A surface that mixes exposed aromatic rings with charges of both signs poses an awkward problem: a binder must cover the greasy parts without leaving buried charges unpaired. Here that surface belonged to an SH3 domain-containing protein from Paenibacillus, and the binder was an antibody Fv.

Target: MSRTYKVIKPHRSNYPQPIRLSAGERVIVGRLDDGPEGWPNWRYCYTLDRKLEGWVPEQIIEKRDQEGIIKEPYCANELNVDPGDIVNVHRELNQWVWCRRKGEEEEWGWVPLDNVEPVE

Starting design: VH: EVQLVESGGGLVQPGGSLRLSCAASGFTGTYAHSNWVRQAPGKGLEWVGEIPGPIPIGTTHYAESVKGRFTISRDDSKNSLYLQMNSLKTEDTAVYYCARKVLRSELDEDEPDYLYPWGQGTTVTVSS VL: DIVMTQTPLSLSVTPGQPASISCKSSQSLVTEYFGLFINWVLQKPGQSPQRLIYEGSNRDSGVPDRFSGSGSGTDFTLKISRVEAEDVGVYYCMQDLQPPTFGQGTKLEIK

Backbone model:
Amino acid sequence: MSRTYKVIKPHRSNYPQPIRLSAGERVIVGRLDDGPEGWPNWRYCYTLDRKLEGWVPEQIIEKRDQEGIIKEPYCANELNVDPGDIVNVHRELNQWVWCRRKGEEEEWGWVPLDNVEPVE
Amino acid sequence: EVQLVESGGGLVQPGGSLRLSCAASGFTGTYAHSNWVRQAPGKGLEWVGEIPGPIPIGTTHYAESVKGRFTISRDDSKNSLYLQMNSLKTEDTAVYYCARKVLRSELDEDEPDYLYPWGQGTTVTVSS
Amino acid sequence: DIVMTQTPLSLSVTPGQPASISCKSSQSLVTEYFGLFINWVLQKPGQSPQRLIYEGSNRDSGVPDRFSGSGSGTDFTLKISRVEAEDVGVYYCMQDLQPPTFGQGTKLEIK
């Protein structure tokens, strides 16, 4: 069930063709975002044909060495939001929320958890 | 045609600081990864660090030899990449190159292969 | 980090003869997919590095067809079918499955 949040900090990303994965899809698995300011448990992945690449939550990857099988549908799109926007949050993973702007039913994307607060 | 131009090199004393720049032209889309690579005199190529594209997930990552001393940043409005080098050591003497990878999804199937173009480099000399 | 090990480190070739340079990665990957992250770079004397081969086997623009890249598993090869004087320089293999890493280089000279 989704929850209503209010954006309290802007978020901007230009990610024209985010990686999009199906359940059961095989991927090439790269590094974690484990630098000092990195986002824990985000793993960089590539589609097998290398046409798409992006960050994927570790939780949805069944990893073997440099290969993985995706456990569930996933899209790495990030949502552009401004303070005062209302978003419907479907899921929280690894300090990010998967959400859409209220009234804009077609676009879903990730926003940092710190950039939003619950409204109730 | 994508071009990368490094600048900001020079002569500096040990313990000093220097800021390198990498200006990109000929491409207005999104870079997947932007890297600094260096080559000490008479040596091979050594990766220095990276910053992912303009998307906020993914942060800088550095080679152990420079961690804590070097900082990579970018200015997307100027299509530029930077390397701030602090606490420089004589072993940091090298030609520094930037190497940027375009997101493959930004390319049409017939578009030229300019994934990972190399610049000409800029020379940093750290000596007393 | 993935270590790339290049052999030989030096190669002296009679003009017109073939040359072959090997590159081995430290991690076993799905063979066909790791090859997509393999690049070959040439640094001619006094010049900056230039890409020759990207995605394992694709020649960069302007690269003669006497250069070819191949490989599978952890083993990758750059071949020059007929070495010419302009081919002198140092050849590096490179993987770009983060973070990027390079082989030690192979210096190619004319006999």

Binding was never measured; every structure and outcome below came from computational prediction. Binder residues are marked VH or VL, and unmarked residues belong to the target. Numbering runs sequentially along each chain.

## Step 1: VH P54->L, VL Y33->R

VH P54, in CDR-H2, grazed N14, while VL Y33, in CDR-L1, rested against I28 and L48. The pair ranked better than the start and became the working design. The leucine reached Y15 and Y44, plausibly burying more aromatic surface. The arginine kept the tyrosine's partners, despite approaching the positive R26.

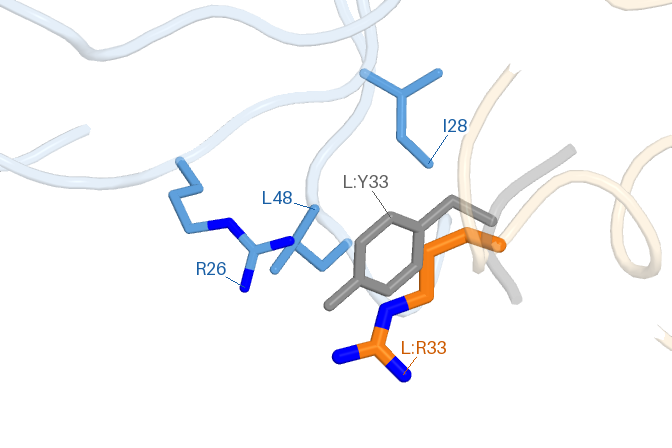
VL Y33->R beside R26, I28 and L48, with the old side chain gray, the new one orange and target residues blue. Throughout, dashed lines are the polar contacts of just the one model drawn; the text follows the consensus of the predictions, so the two can differ.

## Step 2: VH G53->N, I57->L, G58->T

VH G53 made a backbone hydrogen bond to N14; VH I57 and G58 lay loosely near D33. This variant scored below the working design and was dropped. Although the leucine found W39 and W55, the N14 bond disappeared, as did two made by VH T59. Losing both glycines may have strained the loop.

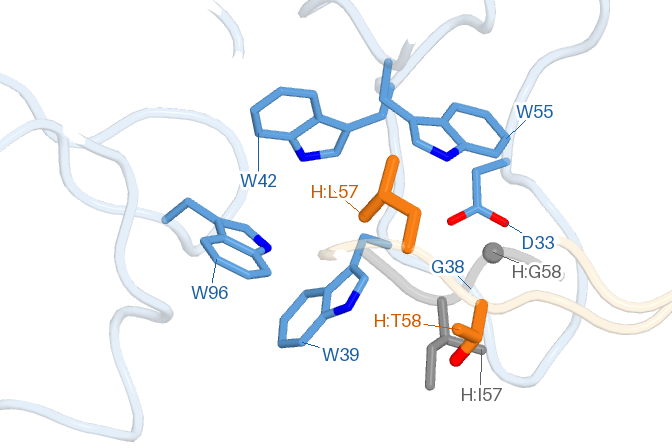
VH I57->L and G58->T near D33, W39 and W55.

## Step 3: VH P52->R, L54->V, S105->T

VH P52 touched R31 and W55, VH L54 spanned Y15 and Y44, and VH S105 met Q17. The ranking hardly moved, so nothing was kept. The arginine lay against Y44 and W55 but close to R31's like charge, the valine lost Y44, and the threonine only skimmed Q17. Gains and losses perhaps cancelled.

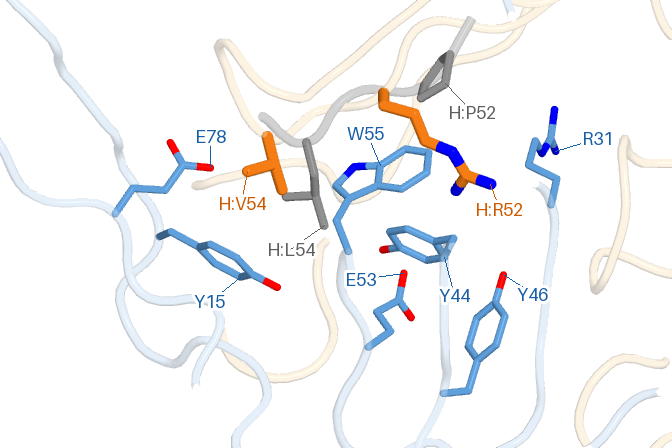
VH L54->V and P52->R among Y15, R31, Y44 and W55.

## Step 4: VH I55->M, VL Q27->S

VH I55 contacted E78 and N14, bonding to the latter through its backbone; VL Q27 brushed Q66. Predicted binding was essentially unchanged, and the working design stood. The methionine made only glancing contacts and the serine no steady ones, suggesting that neither old residue contributed much.

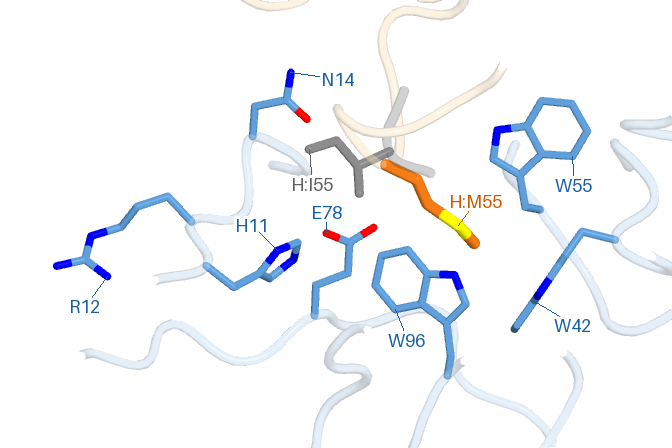
VH I55->M near N14, E78 and W96.

## Step 5: VH H33->V, VH P56->I, VL F37->I

VH H33 touched Y44, VH P56 nestled among W39, W55 and W96, and VL F37 covered I28, Y46 and R50. These replacements were predicted to impair binding and were discarded. All three positions lost their close contacts. Branched side chains apparently could not stand in for the rings, though the blame could not be apportioned.

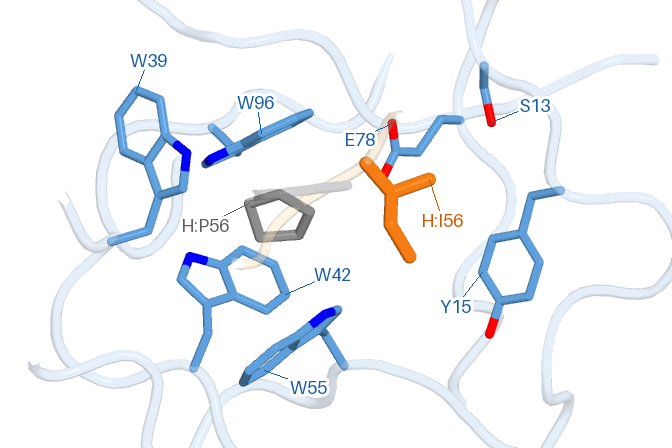
VH P56->I with S13, W39, W55 and W96.

## Step 6: VH I57->K, E106->Q

VH I57 hovered near D33, E37 and W39, and VH E106, in CDR-H3, leaned on P16. The result scored above the working design and replaced it. The lysine grazed W39, and the glutamine stayed on P16. Contacts did not explain the gain, though a more positive binder might suit the nearby acidic residues.

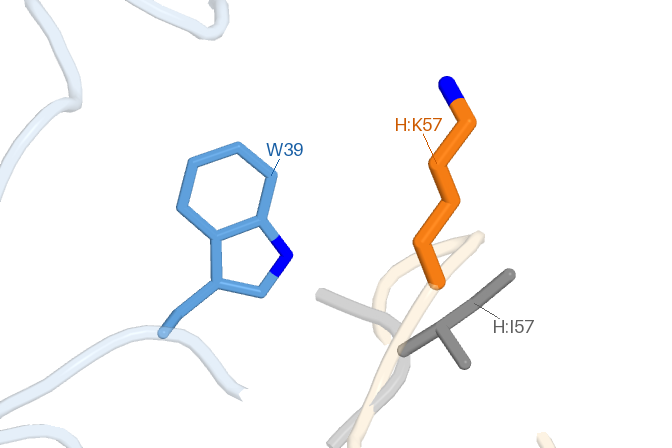
VH I57->K beside W39.

## Step 7: VH G58->N, VL Q27->F, VL D96->K

VH G58 skimmed D33 and W39, VL Q27 skimmed Q66, and VL D96, in CDR-L3, formed a salt bridge with R50. The combination ranked far worse and was rejected. The asparagine brushed E37 and the phenylalanine settled against Q66, but the lysine put a positive charge beside R50. Turning attraction into repulsion was the likeliest cause.

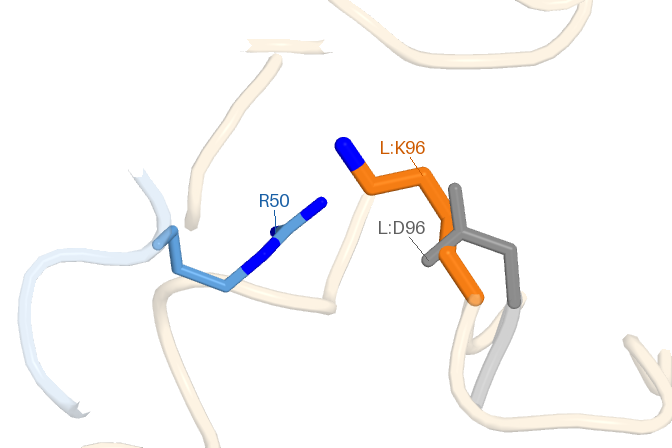
VL D96->K beside R50.

## Step 8: VH P52->L, VH D113->E, VL V30->Y

VH P52 sat on W55, VH D113 had no stable partner, and VL V30 touched D65 and Q66. Expected affinity stayed about level, and none was retained. The leucine added contact with R31, the glutamate remained unengaged, and the tyrosine kept only a light touch on Q66, probably an even trade.

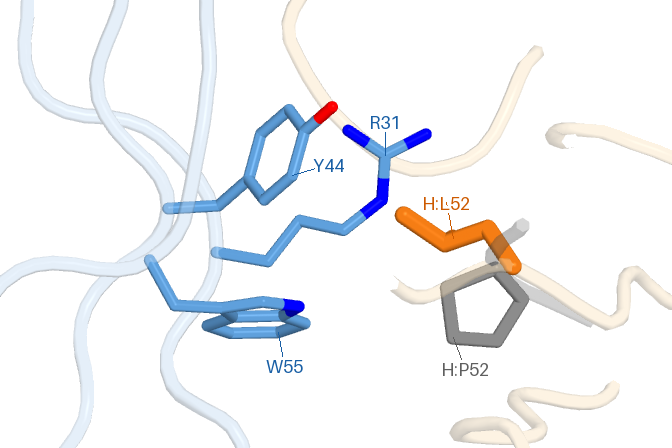
VH P52->L with R31, Y44 and W55.

## Step 9: VH T30->I, VH H33->F, VL R33->K

In CDR-H1, VH T30 bonded to the N14 backbone and touched P16, while VH H33 met Y44. VL R33 lay against I28 and L48. Together the replacements were expected to enhance affinity, and all were carried forward. The phenylalanine bridged R31, Y44 and W55, the isoleucine covered N14 and P16, and the lysine retained I28. Better nonpolar coverage may have outweighed the lost hydrogen bond.

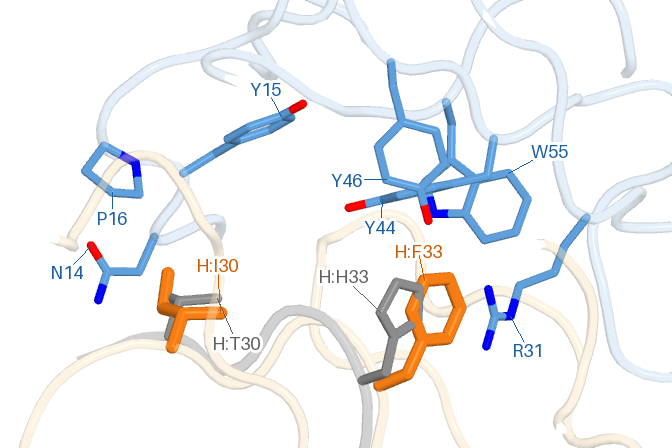
VH H33->F and T30->I with N14, P16, R31, Y44 and W55.

## Step 10: VH I30->N, T59->N, E109->R

VH I30 covered N14 and P16, VH T59 bonded to D33 and the G38 backbone, and VH E109 paired with K51. The variant roughly tied with the working design and was set aside. VH N30 bonded to the N14 backbone and VH N59 to D33, while the arginine left K51. Salt bridges gained elsewhere possibly compensated.

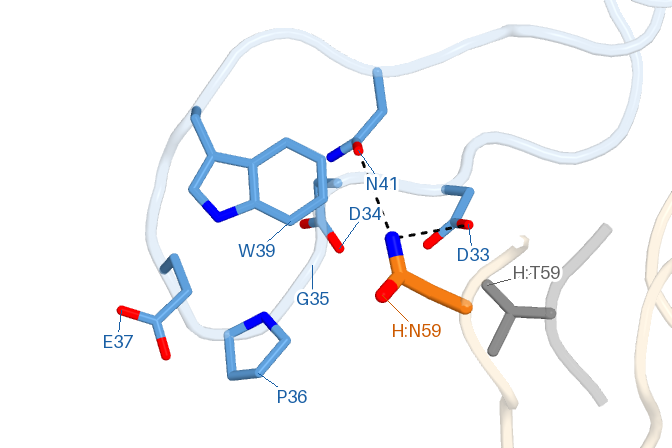
VH T59->N beside D33, G35 and E37.

## Step 11: VH I55->D, K101->Q

VH I55 touched S13 and E78, and VH K101 sat near the similarly charged R50. No real change in binding was predicted, so neither replacement stayed. The glutamine removed one like-charge pairing while the aspartate created another with E78, which may have offset it.

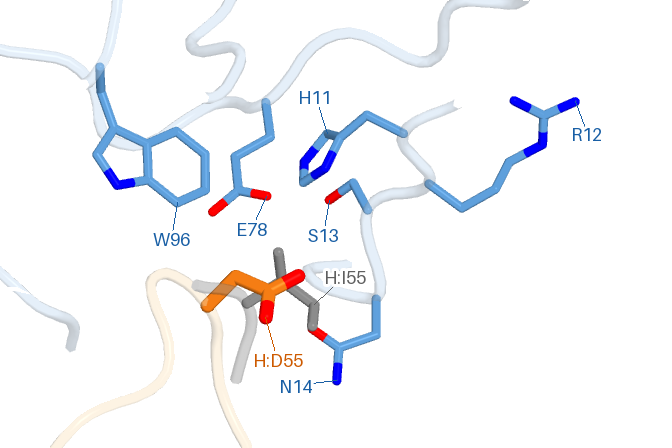
VH I55->D near S13 and E78.

## Step 12: VH F33->G, VH E50->G, VL L36->V

VH F33 contacted R31, Y44 and W55, VH E50 formed a salt bridge with R31, and VL L36 lay along R50. This set was expected to reduce affinity sharply and was abandoned. Neither glycine held the target, and the valine kept only a backbone bond to R50. Stripping both a ring and a countercharge from R31 probably did most of the damage.

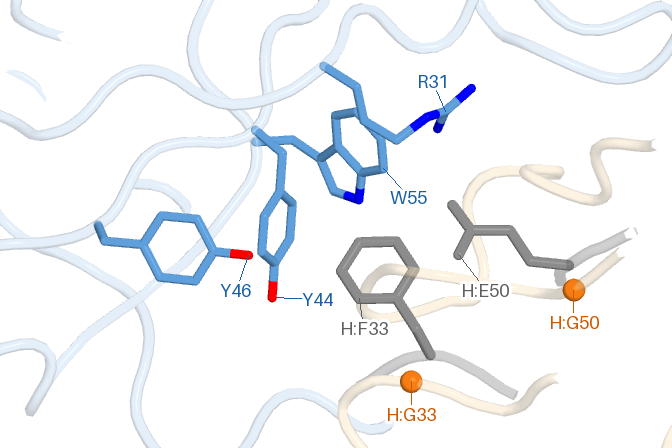
VH F33->G and E50->G with R31, Y44 and W55.

## Step 13: VH P52->I, VL L97->N

VH P52 rested on W55. VL L97 touched G30, Y46 and Q66, and its backbone bonded to R31. The pair ranked worse and was not adopted. The isoleucine still met W55, but the asparagine exchanged all the leucine's contacts for a bond to the V29 backbone. Neighboring CDR-L3 hydrogen bonds also vanished, pointing to that loop as the likely problem.

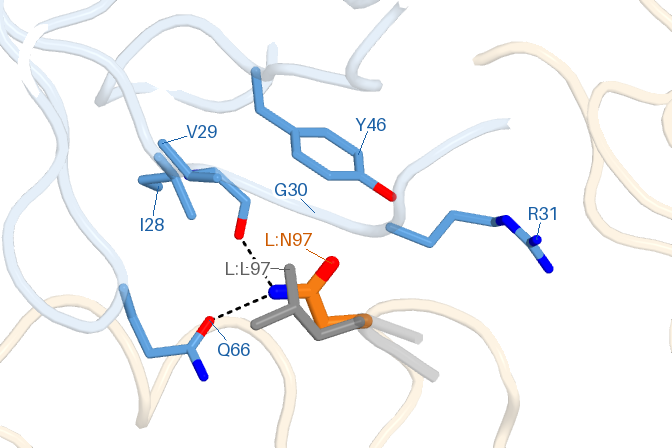
VL L97->N among V29, G30, R31, Y46 and Q66.

## Step 14: VH G53->N, VL L97->N

VH G53 had no lasting target contact by now, while VL L97 held G30, R31, Y46 and Q66. The variant scored below the working design, which remained in place. VH N53 found no partner, and VL N97 again turned to V29. A second setback sharing this replacement strengthened the case for leucine.

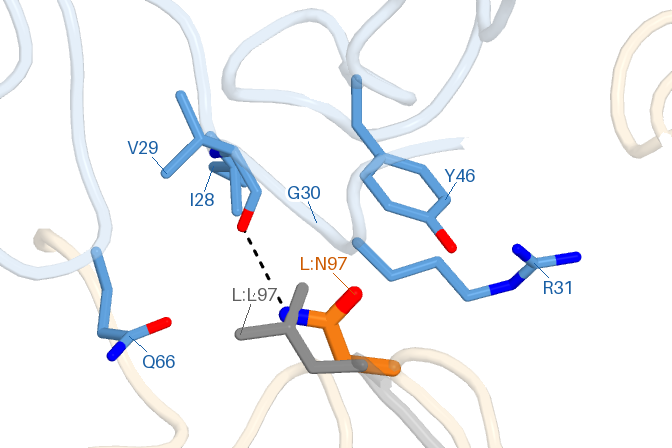
VL L97->N with I28, V29, G30 and Y46.

## Step 15: VH L54->V, VL Q27->S, VL L29->R

VH L54 spanned Y15 and Y44, VL Q27 brushed Q66, and VL L29 touched D65. The ranking was much the same, and the replacements were left behind. The valine met Y15 and W55, the serine disengaged, and the arginine formed a salt bridge with D65. That bridge perhaps gained little over leaving both charges in water.

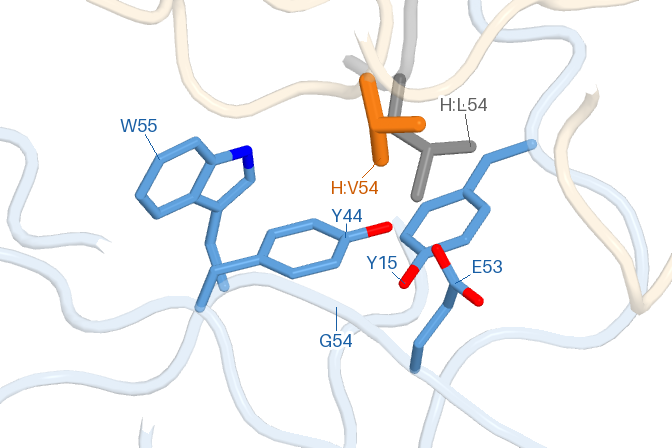
VH L54->V near Y15, Y44 and W55.

## Step 16: VH I55->K, VH G58->N, VL T31->I

VH I55 contacted S13 and E78, VH G58 had no steady partner, and VL T31 touched E67. The trio was predicted to improve binding and was kept. The lysine lay among W39, W42, W55 and W96, where its hydrocarbon stem and positive tip could both favor aromatic rings. It seemed the likeliest contributor, since the asparagine made only faint contacts and the isoleucine none that lasted.

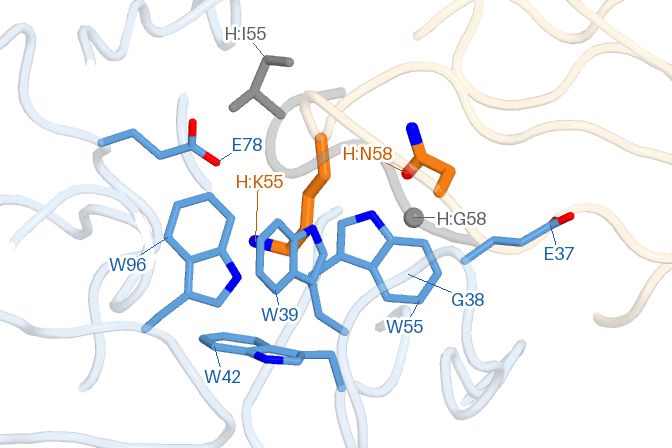
VH I55->K and G58->N with E37, W39, W42, W55 and W96.

## What this target wants

Step 16 gave the best design, which ranked far better than the start and had a confidently predicted interface. It carried VH T30->I, H33->F, P54->L, I55->K, I57->K, G58->N and E106->Q, plus VL T31->I and Y33->K.

Final design: VH: EVQLVESGGGLVQPGGSLRLSCAASGFTGIYAFSNWVRQAPGKGLEWVGEIPGLKPKNTTHYAESVKGRFTISRDDSKNSLYLQMNSLKTEDTAVYYCARKVLRSQLDEDEPDYLYPWGQGTTVTVSS VL: DIVMTQTPLSLSVTPGQPASISCKSSQSLVIEKFGLFINWVLQKPGQSPQRLIYEGSNRDSGVPDRFSGSGSGTDFTLKISRVEAEDVGVYYCMQDLQPPTFGQGTKLEIK

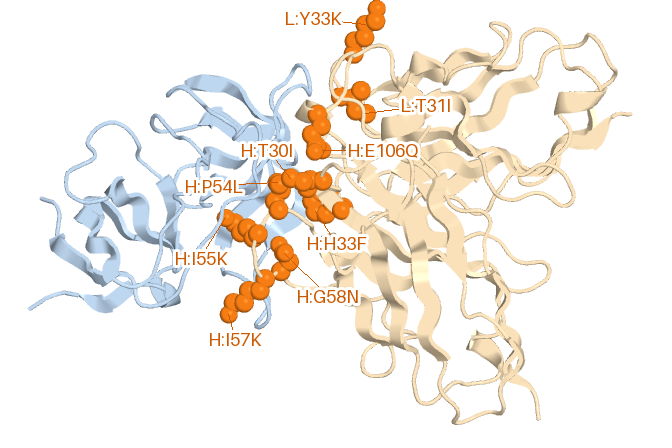
The final complex, with the target pale blue, the binder pale orange and side chains that differ from the start as orange spheres.

The predictions favored close coverage of the target's aromatic residues: phenylalanine at VH 33 against Y44 and W55, an aliphatic side chain at VH 54 against Y15, and lysine at VH 55 with proline at VH 56 among the tryptophans. They also favored an aromatic ring at VL 37 over I28 and Y46, and leucine at VL 97 beside G30.

Around that core, the preferred designs placed an acid at VH 50 for R31, acids at VL 55 and 96 near R50, and a hydrogen-bonding side chain at VH 59 for D33. The changes to avoid were a positive charge at VL 96, asparagine at VL 97, and trimming away the interface rings or R31's countercharge. Because replacements always came in groups, each of these single-position preferences remains an inference.